User: The target is a viral histone-like protein from an uncultured bacterium, possibly a single domain: MKKNEIIKLISKRLDIQKNTVEDVLETFLDIARQELENGGEIPIPPLGRFKVQKYKERNSRNPKTGEAITVPAKNKVVFKQSKFLKESVAGLPPTTMTGIDLQAARKKISGQLSLLD

My starting design is a 68-residue minibinder: MSDKEKLGKAFIEALAELDDKGNGSIDTYLKVLKIFAESMRLLKEGMSVEEAIEYLREKSAEAIEEDS

Co-folded model of the target and the binder:
């Protein structure tokens, strides 16, 4: 889904002008970038949070050649999904939901998205 | 820091409060997002940034509390 499609869906669902939604989204993204650049975290409930994971320099070996190597220190941006999102994406139905419950959940989500359209 | 960025930081603070309470339903998130968008609209229409931040903080706290 493209950025402009997301803006249109939010604008329709919340009855907010597209240019205001665009400003909101761009401002959020700019601040999120700044926070991550400073080693901070950005919560996006109920989905999870973005954070910076720090890795220290370490000594290892090249697994193909056996040569000693130094793995340099690095920082990575990672997304830590919430339990809610993890269960929703993993196809909970084999462990927690029946086929009837899945149909009800899909219908509810579909109805919400049609309101955004 | 621009006025939009100041308001955006207030929104991030509201998201952190929502996350801390552990009641992060998607409906509550959408309410807080709508409050941020309304605060942004009011700012663009001439409300001072201080007033827009206070509106965002107050309304977000109410929305988060209602779902507690």
């Amino acid at each position: 889904m493209k950025k402009n499609e997301i803006i249109k869906l939010i604008s329709k669902r919340l009855d907010i002008q597209k240019n205001t939604v665009e400003d909101v989204l761009e401002t959020f993204l700019d601040i999120a970038r700044q926070e991550l650049e400073n080693g901070g975290e950005i919560p996006i409930p109920p989905l999870g949070r973005f954070k910076v994971q720090k890795y220290k320099e370490r000594n290892s070996r090249n697994p193909k050649t056996g040569e000693a190597i130094t793995v340099p220190a690095k920082n990575k941006v990672v997304f830590k999904q919430s339990k809610f999102l993890k269960e929703s994406v993993a196809g909970l139905p084999p462990t927690t939901m029946t086929g009837i419950d899945l149909q009800a959940a899909r219908k509810k989500i579909s109805g919400q998205l049609s309101l955004l359209d | 820091m621009s006025d939009k960025e100041k308001l955006g930081k207030a929104f991030i603070e509201a998201l952190a409060e929502l996350d801390d309470k552990g009641n992060g339903s998607i409906d509550t998130y959408l309410k807080v997002l709508k409050i941020f968008a309304e605060s942004m609209r009011l700012l663009k229409e001439g409300m001072s940034v201080e007033e827009a931040i206070e509106y965002l903080r107050e309304k977000s706290a109410e929305a988060i509390e209602e779902d507690s």

Where is the site?

Model: Binder helix 1 lies against the target's F28, I31, I42, P43 and P45. Helix 2 covers the target's L14, I16, T20, D23, V24, T27, P45 and P46. All structures and outcomes here are computed predictions, untested by experiment.

User: Call the best design so far the template. Does K9Q undermine what it already does well?

Model: No, it is predicted to keep pace, and the template stays. K9 in helix 1 rests against target I31, while glutamine only grazes it, so that contact seems to contribute little.

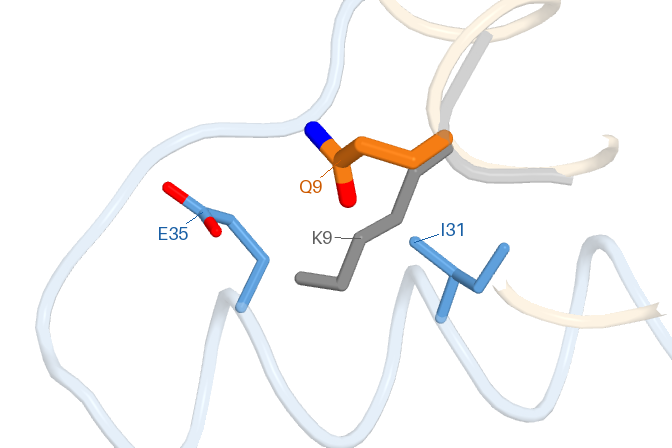
K9Q is shown with the old side chain in gray, the new one in orange, and target I31 and E35 in blue. These views use one predicted model apiece and draw its polar contacts as dashes; a bond that most other predictions lack is treated as absent in the text.

User: What is the net effect of F36I on binding?

Model: A predicted loss, so F36 stays. Its ring in helix 2 lies on target V24 and T27, and the variant has no reliable placement. The smaller, branched isoleucine may not cover that surface.

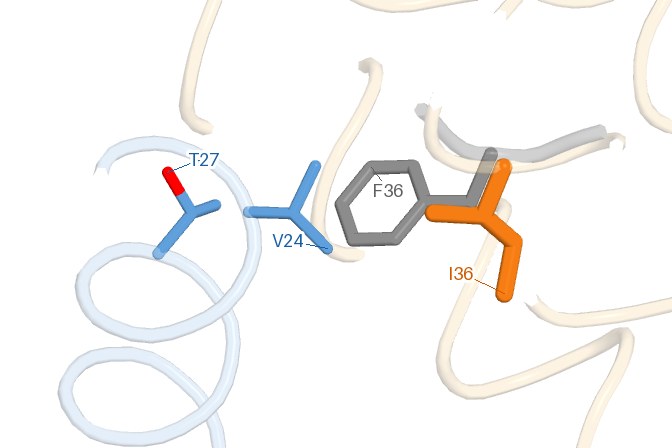
F36I is shown with target V24 and T27.

User: I'm thinking about Y29E. Worth it?

Model: Probably not; binding is predicted to fall. Y29 in helix 2 sits against target P45 and P46, and with glutamate the binding mode becomes uncertain. A charge probably suits those nonpolar rings poorly.

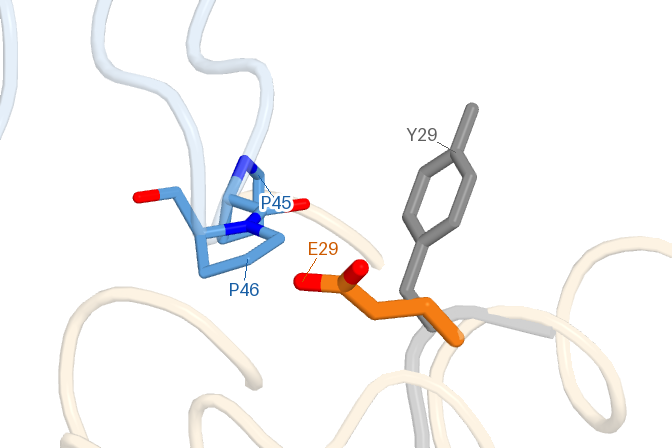
Y29E is shown with target P45 and P46.

User: Does M40R undermine the template?

Model: Yes, weaker binding is expected. M40 in helix 2 nestles among target T20, D23, V24 and T27, whereas the variant cannot be placed confidently. Arginine could in principle pair with D23, but burying its charge may cost more.

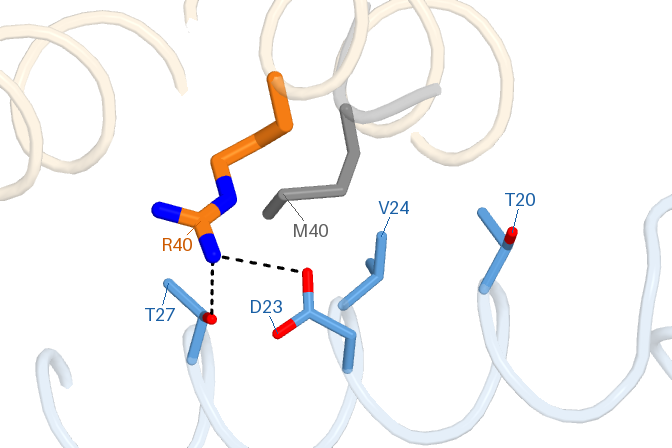
M40R is shown with target T20, D23, V24 and T27.

User: What does E5T do to binding overall?

Model: No net effect is predicted, so E5 stays. This helix 1 glutamate is near the like charge of target D30. Threonine removes that pairing and brushes target T27 and I31, which suggests the repulsion is not very costly.

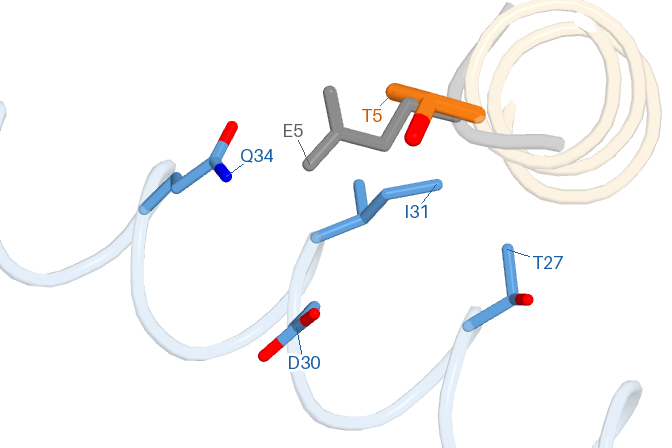
E5T is shown with target T27, D30, I31 and Q34.

User: Is I26G worth making?

Model: Not for binding; no change is expected. I26 in helix 2 leans on target P46, which glycine hardly reaches. That contact appears dispensable.

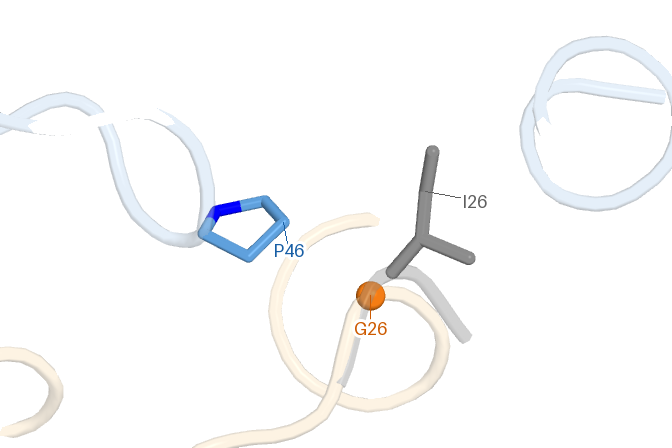
I26G is shown with target P46.

User: Does I26L set the template back?

Model: No, it holds level in the predictions, and I26 stays. Leucine meets target P46 more lightly than isoleucine does. As with glycine, loosening this contact makes little difference.

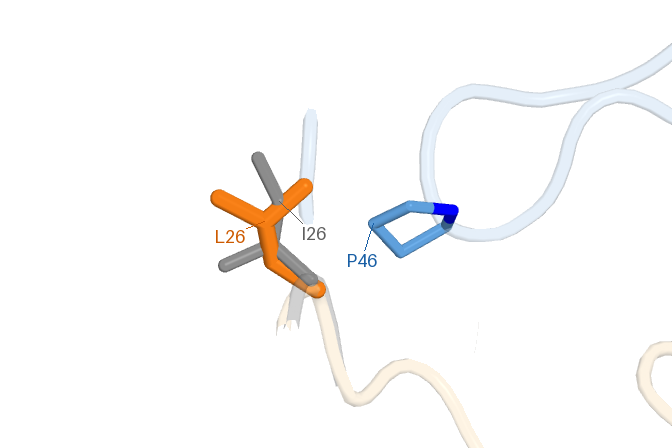
I26L is shown with target P46.

User: What is the net effect of D27K+A37Y?

Model: A large predicted loss in binding. In helix 2, D27 has no lasting target contact, while A37 fits against target I16. The variant finds no dependable pose. Tyrosine may crowd a space suited to alanine, but the charge reversal could also contribute.

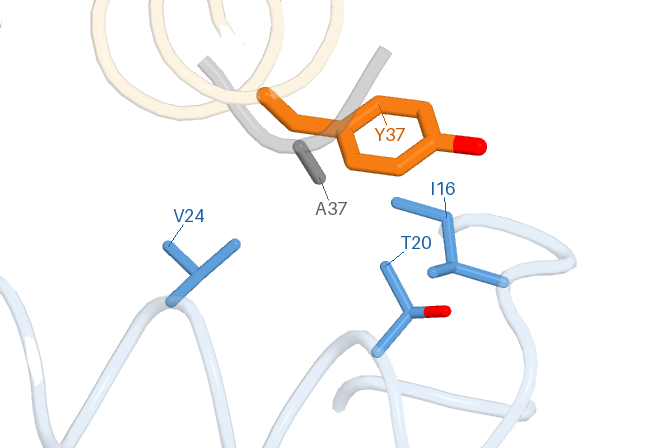
A37Y is shown with target I16, T20 and V24.

User: Would Y29I be worthwhile?

Model: Probably, yes. A gain in binding is predicted, and this becomes the template. Isoleucine keeps tyrosine's contacts with target P45 and P46. Elsewhere, binder K9, L18 and M40 lose contact with target I31, P45 and T20, respectively, so the contacts alone don't explain the gain. Given the glutamate result, the prolines may prefer a wholly nonpolar partner.

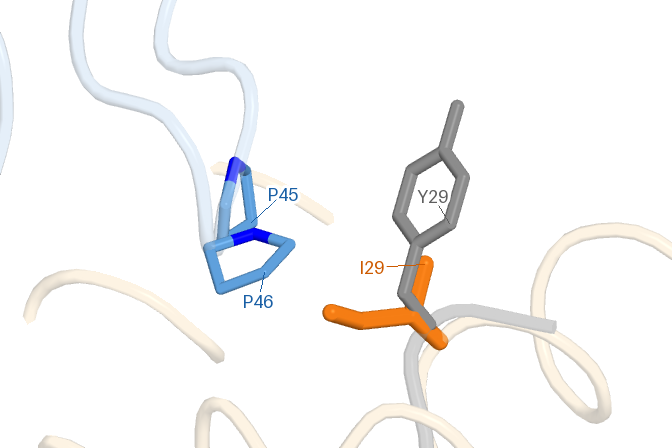
Y29I is shown with target P45 and P46.

User: Does L15M undermine the new template?

Model: Yes, modelled binding falls, so L15 stays. Both side chains reach from helix 1 to target P45, and binder K9 even regains target I31. The contacts leave the loss unexplained, though flexible methionine may be costlier to hold in place.

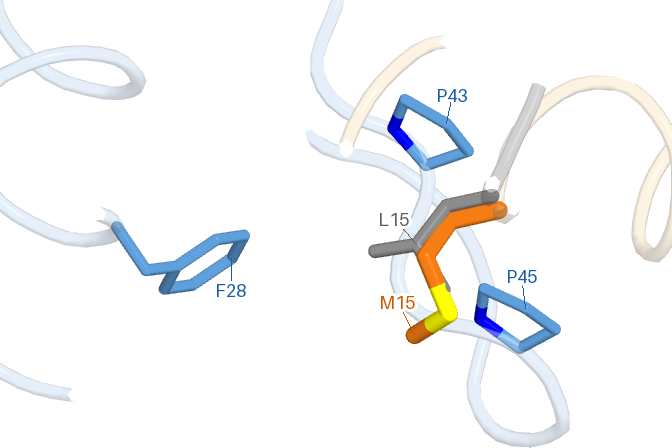
L15M is shown with target F28, P43 and P45.

User: Where does R41E+K44R leave binding?

Model: With a predicted net gain, so both helix 2 substitutions enter the template. R41 only skims target T20, whereas E41 rests against it and forms a hydrogen bond. R44 keeps lysine's salt bridge to target D23, lies along target N19, and hydrogen-bonds to the N19 backbone and to T20.

Elsewhere, binder K34 gains a hydrogen bond to the target's L14 backbone, binder K9 replaces E5 against target I31, and binder M40 loses target T27. The richer polar network plausibly explains the gain, but neither substitution can be credited alone.

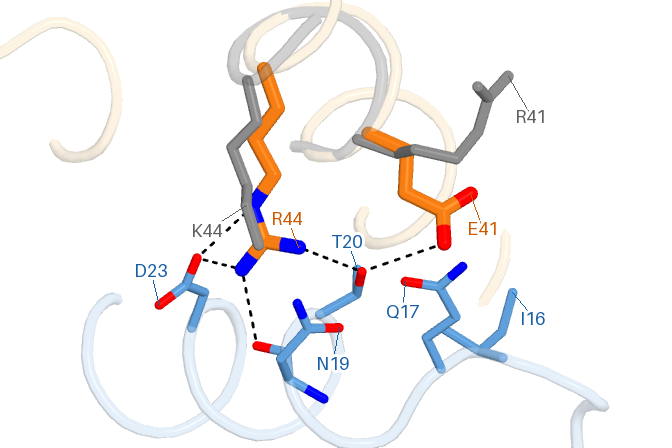
R41E+K44R is shown with target I16, Q17, N19, T20 and D23.

User: I'm considering L33I+K34Q. Worth it?

Model: Probably not; binding is expected to weaken, so the template stands. L33 in helix 2 presses on target L14, which isoleucine scarcely meets. Q34 keeps lysine's hydrogen bond to that residue's backbone but loses its contact with target I16. Either loss of nonpolar contact could be responsible.

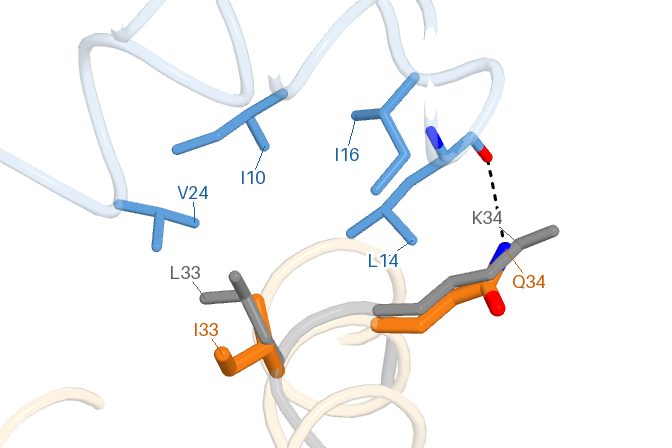
L33I+K34Q is shown with target I10, L14, I16 and V24.

User: Does D20E+E41R undercut the template?

Model: Yes, computed binding drops, and neither is kept. D20 in helix 1 grazes target R49, while E20 holds no steady contact. Restoring R41 gives up the hydrogen bond and packing with target T20. Binder K34 and R44 also lose their bonds to the target backbone, although binder E5 and M40 regain target I31 and T27. The thinner polar network is a likely cause, but this variant cannot separate the substitutions.

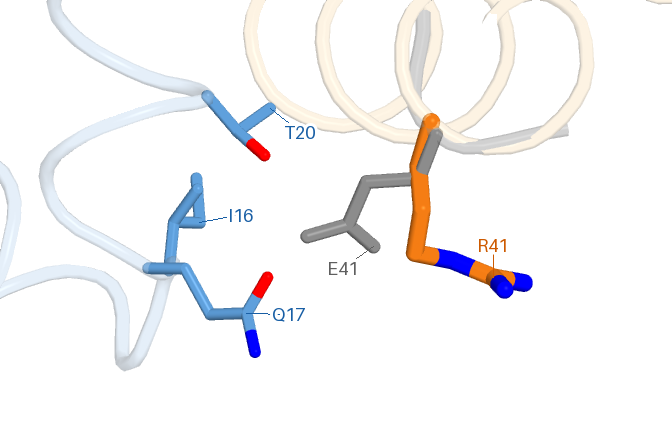
E41R is shown with target I16, Q17 and T20.

User: What is the net effect of I29F?

Model: A predicted gain in binding, making this the template. Phenylalanine touches target P45 and P46 more lightly than isoleucine, but binder E5, L18 and K34 gain packing against target I31, P45 and L14, respectively. The ring may seat the whole binder better while keeping the position free of tyrosine's hydroxyl or glutamate's charge.

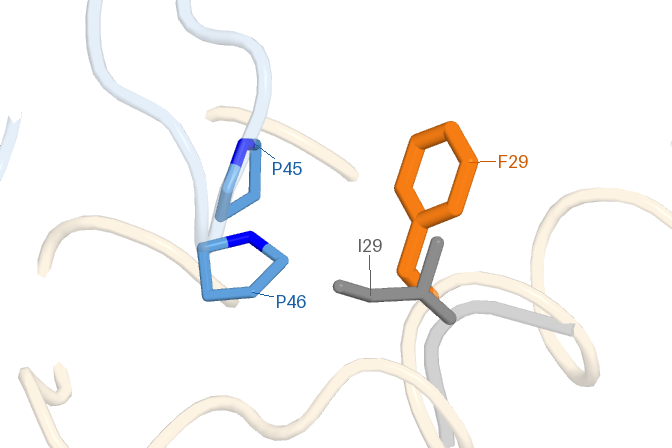
I29F is shown with target P45 and P46.

User: Is L33R worth a try?

Model: Probably not; binding is predicted to fall sharply. L33 lies against target L14, and with arginine no trustworthy pose emerges. A long, charged side chain probably fits this hydrophobic patch badly.

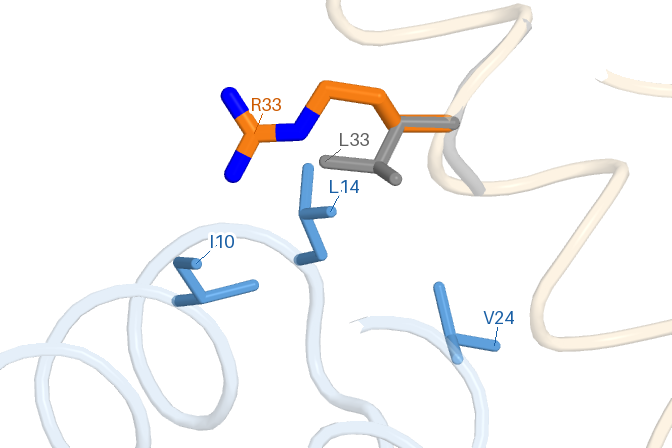
L33R, laid onto the earlier design's pose, is shown with target I10, L14 and V24.

User: Does D20E alone undermine the template?

Model: No, it is predicted to keep pace, and D20 stays. The faint contact with target R49 disappears at no apparent cost. This points to E41R as the harmful half of D20E+E41R, though the template has since changed at position 29.

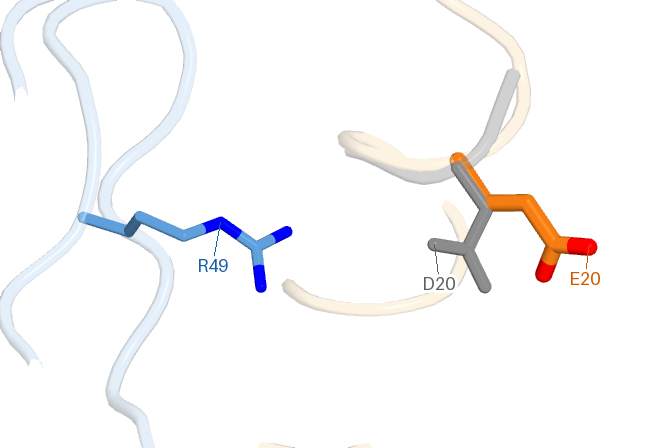
D20E is shown with target R49.

User: Which design is best overall?

Model: The one carrying Y29F+R41E+K44R, which is predicted to bind far better than the start, with a confidently modelled interface: MSDKEKLGKAFIEALAELDDKGNGSIDTFLKVLKIFAESMELLREGMSVEEAIEYLREKSAEAIEEDS

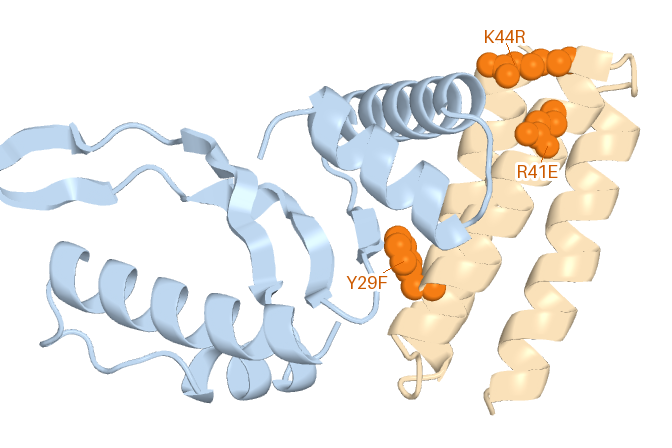
The final complex is shown with the target in pale blue, the binder in pale orange, and the side chains of Y29F+R41E+K44R as orange spheres.

User: What does this target want from a binder?

Model: The predictions favor a nonpolar face with a polar edge. On binder helix 2, that means L33 against target L14, F36 against target V24 and T27, and M40 against target T20, D23 and V24. Beside target P45 and P46, phenylalanine fares best of the residues tried at binder position 29. On helix 1, leucine is preferred to methionine at position 15. Binder F11 and I12 cover target F28, and binder K4 and D19 form salt bridges with target D23 and R49, though no variant probes those positions.

At the edge, the predictions favor binder E41 together with R44, offering hydrogen bonds to target N19 and T20 and a salt bridge to target D23. Binder positions 5, 9, 20 and 26 tolerate the single substitutions tried. The changes to avoid are glutamate at 29, arginine at 33 or 40, isoleucine at 36, and the pairs D27K+A37Y, L33I+K34Q and D20E+E41R.